Researcher: The target is the divergent 4Fe-4S mono-cluster domain-containing protein.

Target sequence: MDKELLDAGYRVYTGEKIDVYFNTTLCQHSGNCVRGNSKLFNLKRKPWIMPDNVESTVVQQVIDTCPSGALKYRTK

Starting binder sequence: GAEAAEAALSPAARRRVELIREMFIAMIHDLRSELRRARKTSPRLARRVKRMINQIKRKARRMLRPLPRARRKAERYMRQPD

Predicted complex (target, then binder):
Amino acid sequence: MDKELLDAGYRVYTGEKIDVYFNTTLCQHSGNCVRGNSKLFNLKRKPWIMPDNVESTVVQQVIDTCPSGALKYRTK
Amino acid sequence: GAEAAEAALSPAARRRVELIREMFIAMIHDLRSELRRARKTSPRLARRVKRMINQIKRKARRMLRPLPRARRKAERYMRQPD
């Protein structure tokens, strides 16, 4: 787990190959991440981010479209 | 006014408004789950998570201010005890 991201206010959503970090304060609510892949991001689900539901390269591709820095990832 | 403008939104704009509202609800839901766990193990962490919930609520109220219908729906959830 990335301690600097956690200290900066990101929450971690842990996966086997990749961790996703989300910072609600930085989120611009663009919708790109949710529209990009509903298996990864699904607002009707708890938790709403599940990194293991897609290939880790897909996680990276989707998160790269989120310009605010609200989403980050760390491969394992 | 704002009510009539919200009612007149295009289908695409309406979907975006619903997305914004749903994202705030999902974020608060996940933070409330973390708060319940933190209260059992770490009062310091619990206070931090509670502050995050309050920050999200303030942001939601700010972003939904021009959207009174969406704001009222979100407020029903946000006003529940954390």
């Amino acid at each position: 787990m990335d301690k600097e991201l956690l200290d900066a206010g990101y929450r971690v959503y842990t996966g086997e190959k990749i961790d996703v970090y989300f910072n609600t304060t930085l989120c611009q609510h663009s919708g790109n991440c949710v529209r990009g892949n509903s298996k990864l991001f699904n607002l009707k689900r708890k938790p709403w981010i599940m990194p293991d539901n897609v290939e880790s390269t897909v996680v990276q591709q989707v998160i790269d479209t989120c310009p605010s820095g609200a989403l980050k990832y760390r491969t394992k | 006014g704002a009510e009539a403008a919200e009612a007149a939104l295009s289908p695409a704009a309406r979907r975006r408004v619903e997305l914004i509202r749903e994202m705030f609800i999902a974020m608060i839901h996940d933070l409330r789950s973390e708060l319940r766990r933190a209260r059992k193990t770490s009062p310091r962490l619990a206070r931090r998570v509670k502050r995050m919930i309050n920050q999200i609520k303030r942001k939601a109220r700010r972003m939904l201010r021009p959207l009174p219908r969406a704001r009222r729906k979100a407020e029903r959830y946000m006003r529940q005890p954390d």

Modeller: The structures and their effects on binding are all computed predictions, not measurements.

Researcher: What does K59L do to the starting binder?

Modeller: It brings a large predicted loss. On binder helix 3, Lys59 hydrogen-bonds to the backbone of target Thr24, Thr25 and Cys27 and rests against target His29. Leucine's side chain cannot donate hydrogen bonds, which may be why this design has no reliable placement.

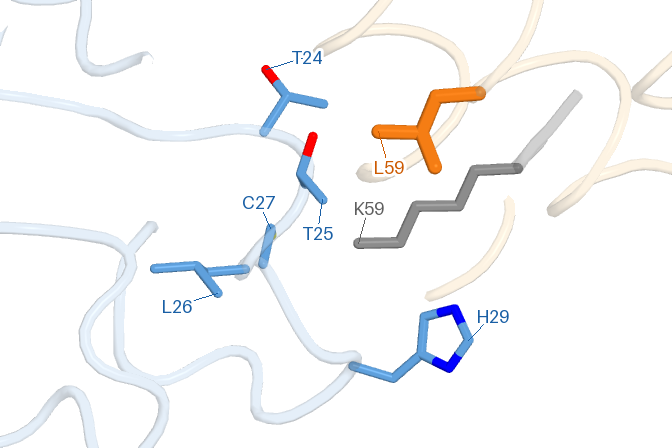
K59L is shown near target Thr24, Thr25, Cys27 and His29, with the old side chain gray, the new one orange and target residues blue. These views use one predicted model apiece and draw its polar contacts as dashes; a bond that most other predictions lack is treated as absent in the text.

Researcher: And M27E, on helix 2?

Modeller: Predicted affinity is higher, and this design becomes the baseline. Methionine lies against target Phe22, Thr24 and Cys27. Glutamate keeps the Phe22 contact and hydrogen-bonds to target Thr24 and His29, suggesting that this site rewards a polar tip.

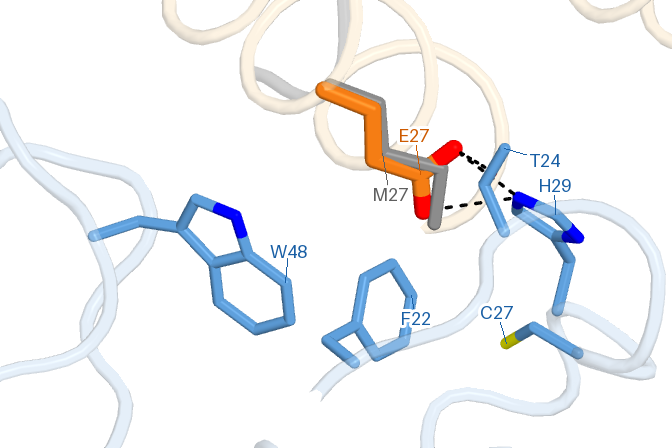
M27E is shown with target Phe22, Thr24, Cys27 and His29.

Researcher: What about V49N, on helix 3?

Modeller: That gives a large predicted gain and joins M27E in the baseline. Neither side chain contacts the target steadily, so the effect seems indirect. Binder Arg48 gains a hydrogen bond to the target's Tyr10 backbone, and binder Arg37 is no longer near the similarly charged target Arg11.

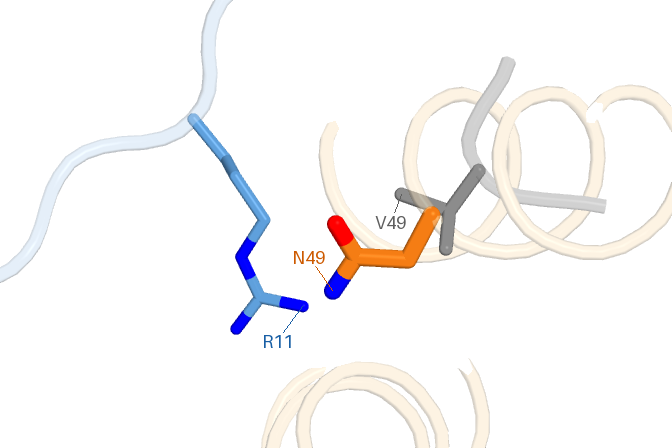
V49N is shown with target Arg11.

Researcher: How does E22M+D30E fare?

Modeller: It is predicted to bind much more weakly. On helix 2, position 22 trades a salt bridge with target Lys44 for contact with target Leu43. Glu30 retains aspartate's partners and adds a salt bridge to target Arg11, but binder Glu27 loses its bond to target His29. Either mutation could be responsible.

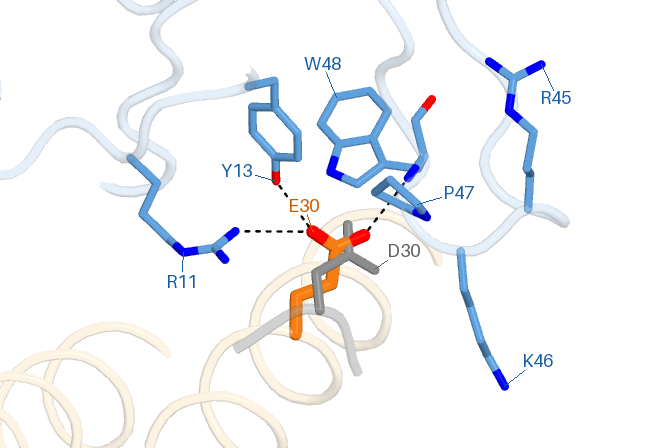
D30E is shown with target Arg11, Tyr13, Pro47 and Trp48.

Researcher: And D30Y by itself?

Modeller: The modelled interaction gets far weaker. Asp30 hydrogen-bonds to target Tyr13 and the Trp48 backbone. Tyrosine instead leans against Tyr13 and bonds to the target's Val12 backbone, while binder Glu27 again loses its bond to target His29. The ring's bulk may disturb this polar network.

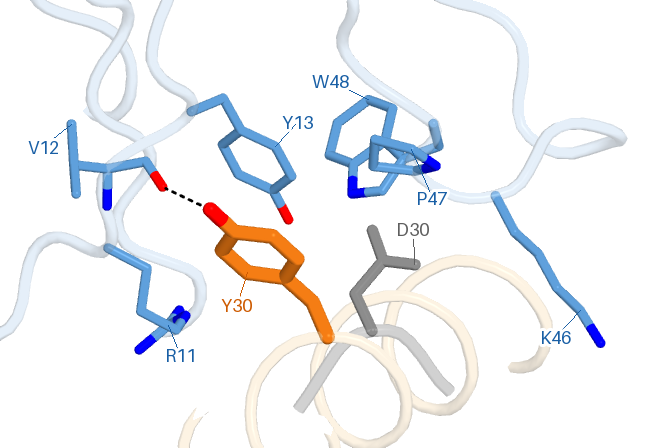
D30Y is shown with target Val12, Tyr13, Pro47 and Trp48.

Researcher: What happens with R48M?

Modeller: Predicted affinity is lower. From helix 3, Arg48 donates hydrogen bonds to the backbone of target Leu6 and Tyr10. Methionine makes no lasting contact, presumably because its side chain lacks donors.

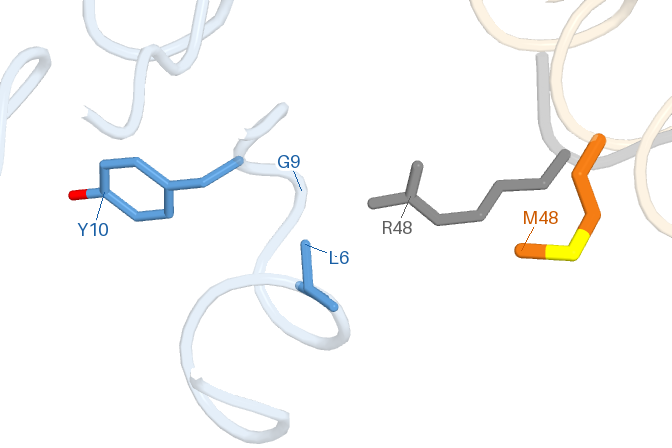
R48M is shown with target Leu6, Gly9 and Tyr10.

Researcher: And F24I, on helix 2?

Modeller: This is a much poorer predicted binder. Phe24 sits against target His29, whereas isoleucine finds no steady partner, and binder Glu27 loses contact with target Trp48. A shorter, branched side chain probably cannot match the ring's reach.

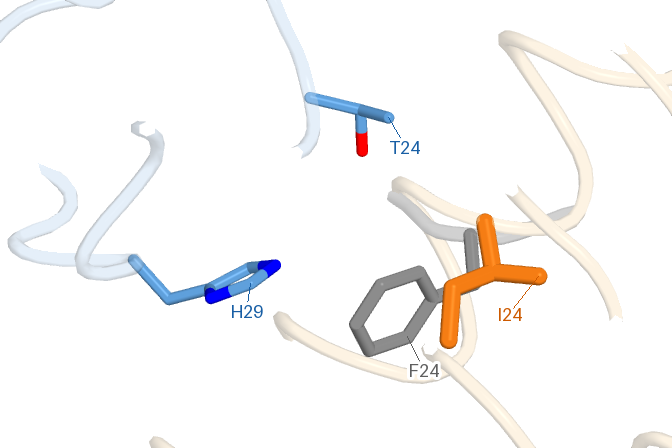
F24I is shown with target Thr24 and His29.

Researcher: What does I20Y+D30W do?

Modeller: It causes a large predicted loss. In the baseline's helix 2, Ile20 grazes target His29, and Asp30 engages target Tyr13, Pro47 and Trp48. The bulky replacements may crowd the interface, but their placement is uncertain and their effects cannot be separated.

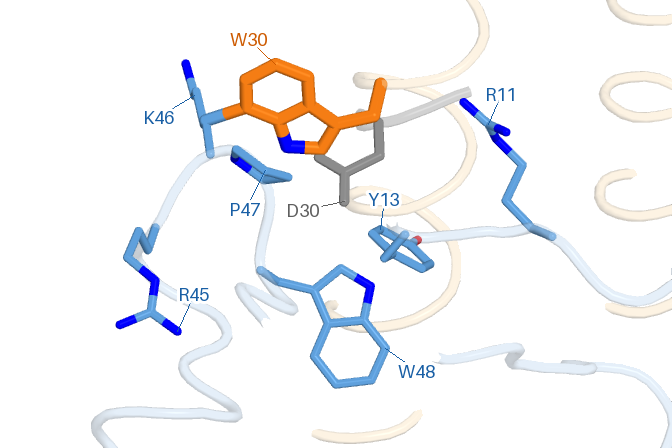
D30W is shown with target Tyr13, Pro47 and Trp48.

Researcher: How about A26I+H29N, on the same helix?

Modeller: Predicted affinity is far lower. Binder Ala26 normally meets target Trp48, and binder His29 meets target Lys46. Isoleucine may be too large or asparagine too short, but there is no dependable complex to distinguish these explanations.

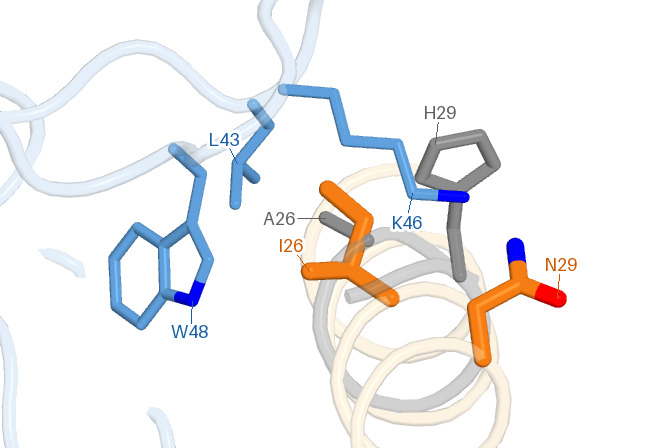
A26I+H29N is shown with target Leu43, Lys46 and Trp48.

Researcher: And E27Y?

Modeller: The design is predicted to bind far more weakly. Tyrosine touches target Phe22, Thr24 and Trp48 but lacks glutamate's hydrogen bonds to target Thr24 and His29. Binder Arg48 also releases target Tyr10. Aromatic packing appears to be a poor substitute for those bonds.

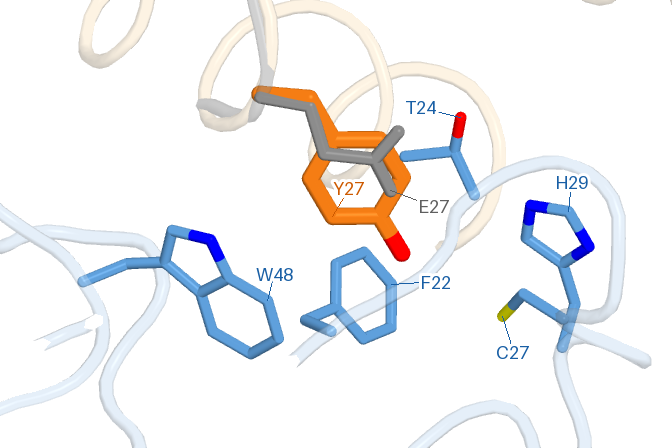
E27Y is shown with target Phe22, Thr24, His29 and Trp48.

Researcher: What about M63K, on helix 3?

Modeller: There is a large predicted loss. Met63 nestles against target His29, while lysine only brushes that residue and target Gln28. Binder Glu27 and Arg48 lose contact with target Trp48 and Tyr10, respectively. An uncharged side chain seems to cover the histidine better from here.

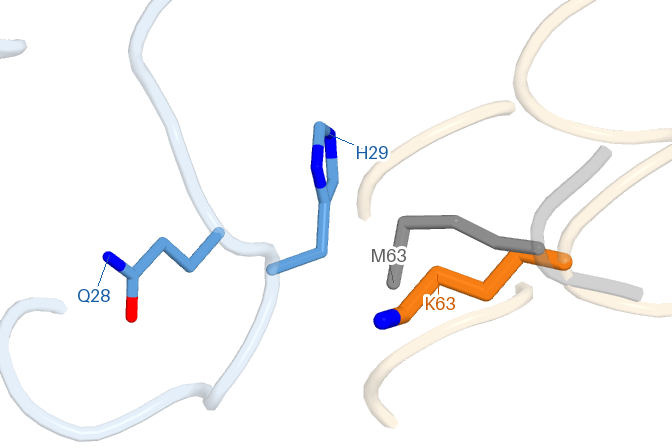
M63K is shown with target Gln28 and His29.

Researcher: And M52D, earlier in that helix?

Modeller: The modelled interaction gets weaker. Methionine lies along target Arg11, which aspartate hardly reaches despite its complementary charge. Binder Asn49 gains a hydrogen bond to that arginine, but binder Arg48 loses its bond to target Tyr10. Reach may matter more than charge here.

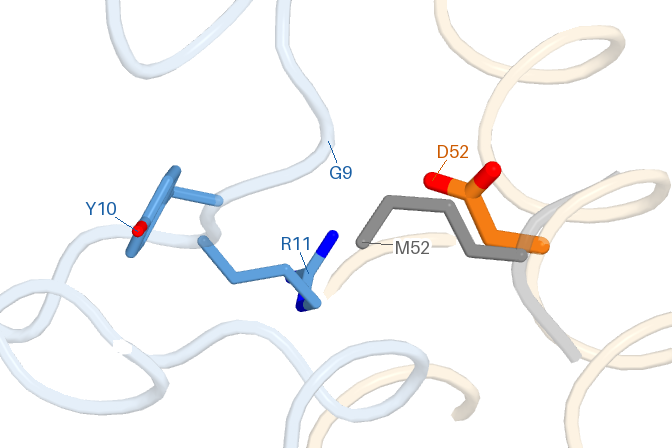
M52D is shown with target Gly9, Tyr10 and Arg11.

Researcher: How does L31R+E34D fare?

Modeller: It is predicted to bind more tightly, and both helix 2 mutations enter the baseline. Arg31 keeps leucine's contact with target Arg11 and adds a hydrogen bond to the target's Gly9 backbone. Asp34 preserves glutamate's salt bridge to Arg11. Together they apparently outweigh lost backbone bonds to target Trp48 and Tyr10 and the return of binder Arg37 near Arg11, though neither earns separate credit.

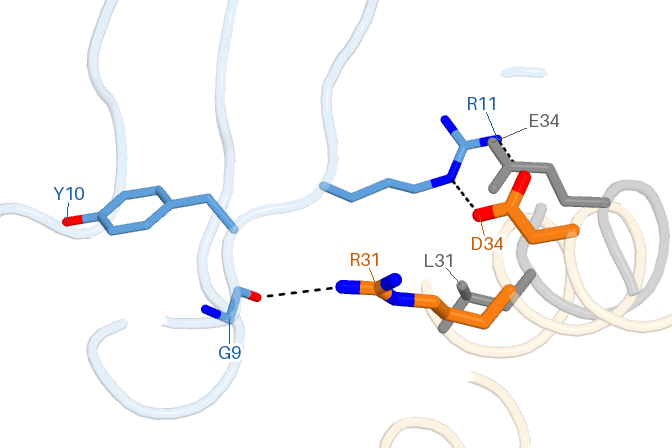
L31R+E34D is shown with target Gly9, Tyr10 and Arg11.

Researcher: What happens with I20Q+E27A?

Modeller: It makes a poorer predicted binder. Gln20 touches target His29 as isoleucine does. Ala27 still meets target Thr24, but gives up glutamate's hydrogen bonds and its packing against target Phe22 and His29. That plausibly contributes, although I20Q may matter too.

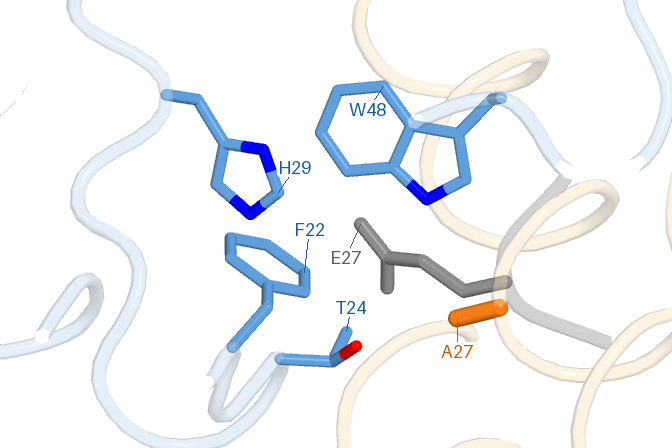
E27A is shown with target Phe22, Thr24 and His29.

Researcher: And M63K on this baseline?

Modeller: Predicted affinity is again much lower. Lysine only skims target His29, and binder Glu27 loses its bond to that histidine while gaining others to target Tyr13 and Trp48. The repeat supports a need for methionine's nonpolar packing.

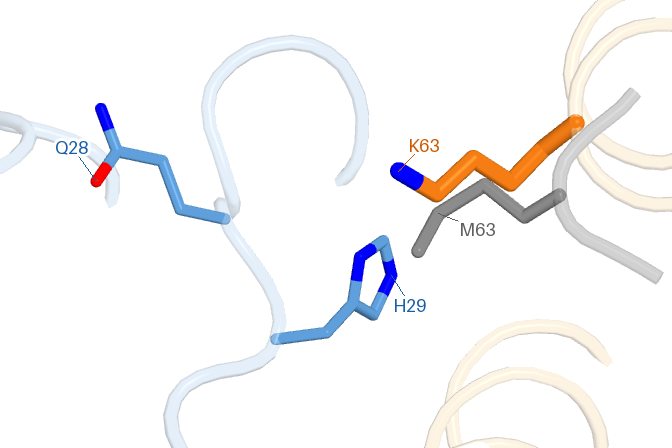
M63K is shown with target Gln28 and His29.

Researcher: What does D30M do?

Modeller: It gives a predicted loss. Methionine preserves packing against target Arg11, Tyr13 and Pro47, but drops the hydrogen bond to Tyr13. Binder Glu27 also loses its bond to target His29. A short acid seems to suit this network best.

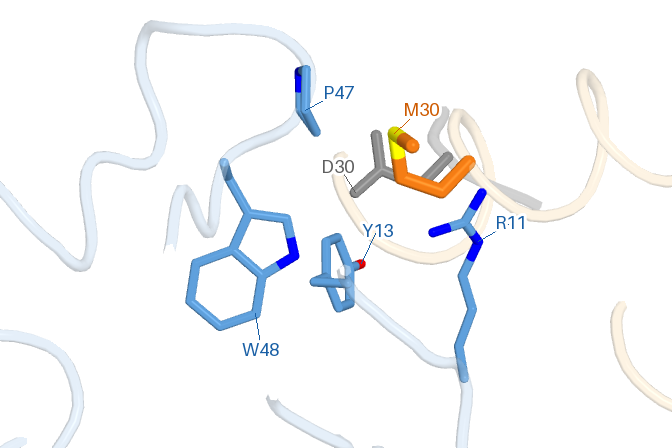
D30M is shown with target Arg11, Tyr13 and Pro47.

Researcher: How about K59M?

Modeller: The modelled interaction becomes much weaker. Methionine reaches target Thr24 and Thr25 but makes none of lysine's backbone hydrogen bonds. Taken with K59L, this suggests that the charged amino group is what counts.

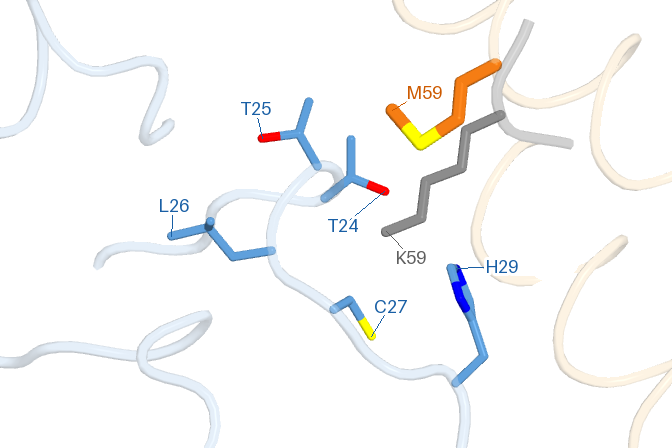
K59M is shown with target Thr24, Thr25, Cys27 and His29.

Researcher: And A26F?

Modeller: That design is a far poorer predicted binder. Phenylalanine adds target Leu43 and Lys46 to alanine's Trp48 contact, while binder Lys59 loses its packing against target Thr24. These contacts do not readily explain the loss, though the ring may prevent the helix from seating closely.

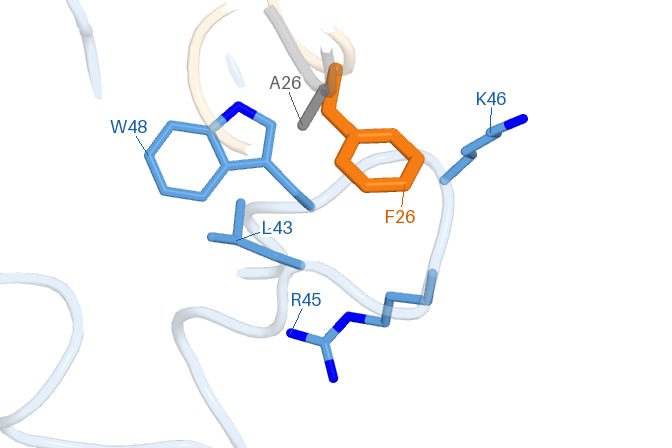
A26F is shown with target Leu43, Lys46 and Trp48.

Researcher: What about E27L+D30M?

Modeller: The predicted loss is large, and no trustworthy placement emerges. The mutations remove the acids that hydrogen-bond to target Thr24, His29 and Tyr13. D30M alone costs less on this baseline, so E27L appears to add to the damage.

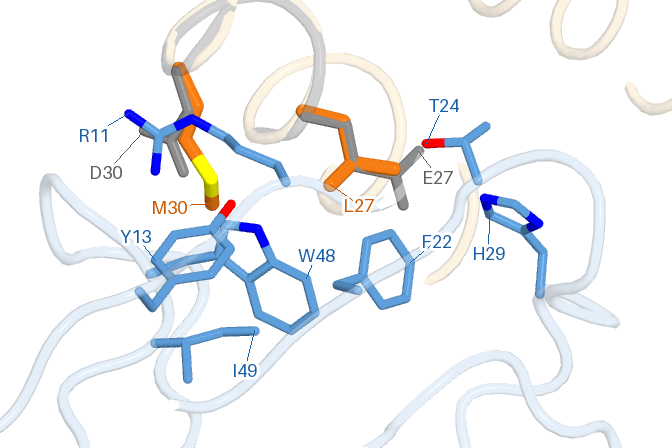
E27L+D30M is laid onto the earlier design's pose, with target Tyr13, Phe22, Thr24 and His29.

Researcher: Which design comes out best overall?

Modeller: The one carrying M27E+L31R+E34D+V49N, which is predicted to bind far more tightly than the start.

Its sequence is: GAEAAEAALSPAARRRVELIREMFIAEIHDRRSDLRRARKTSPRLARRNKRMINQIKRKARRMLRPLPRARRKAERYMRQPD

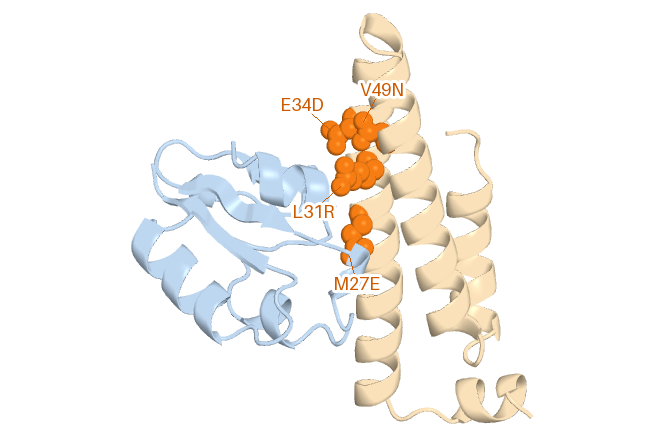
The final complex is shown with the target pale blue, the binder pale orange and side chains that differ from the start as orange spheres.

Researcher: What does this target want from a binder?

Modeller: The predictions favor well-placed hydrogen bonds: binder Lys59 to the target backbone at Thr24, Thr25 and Cys27, binder Glu27 to target Thr24 and His29, and binder Asp30 to target Tyr13. Around these, they favor aromatic Phe24 and nonpolar Met63 against target His29, and small Ala26 against target Trp48.

Along the target's stretch from Leu6 to Arg11, the preferred binder has Arg48 as a backbone donor, Met52 for packing, and the Arg31 and Asp34 combination. Its Asn49 seems to help indirectly.

The predictions argue against swapping the polar anchors for hydrophobic side chains, enlarging binder positions 26 or 30, or placing lysine at 63 or aspartate at 52. Extra contact with the target does not by itself bring a predicted gain.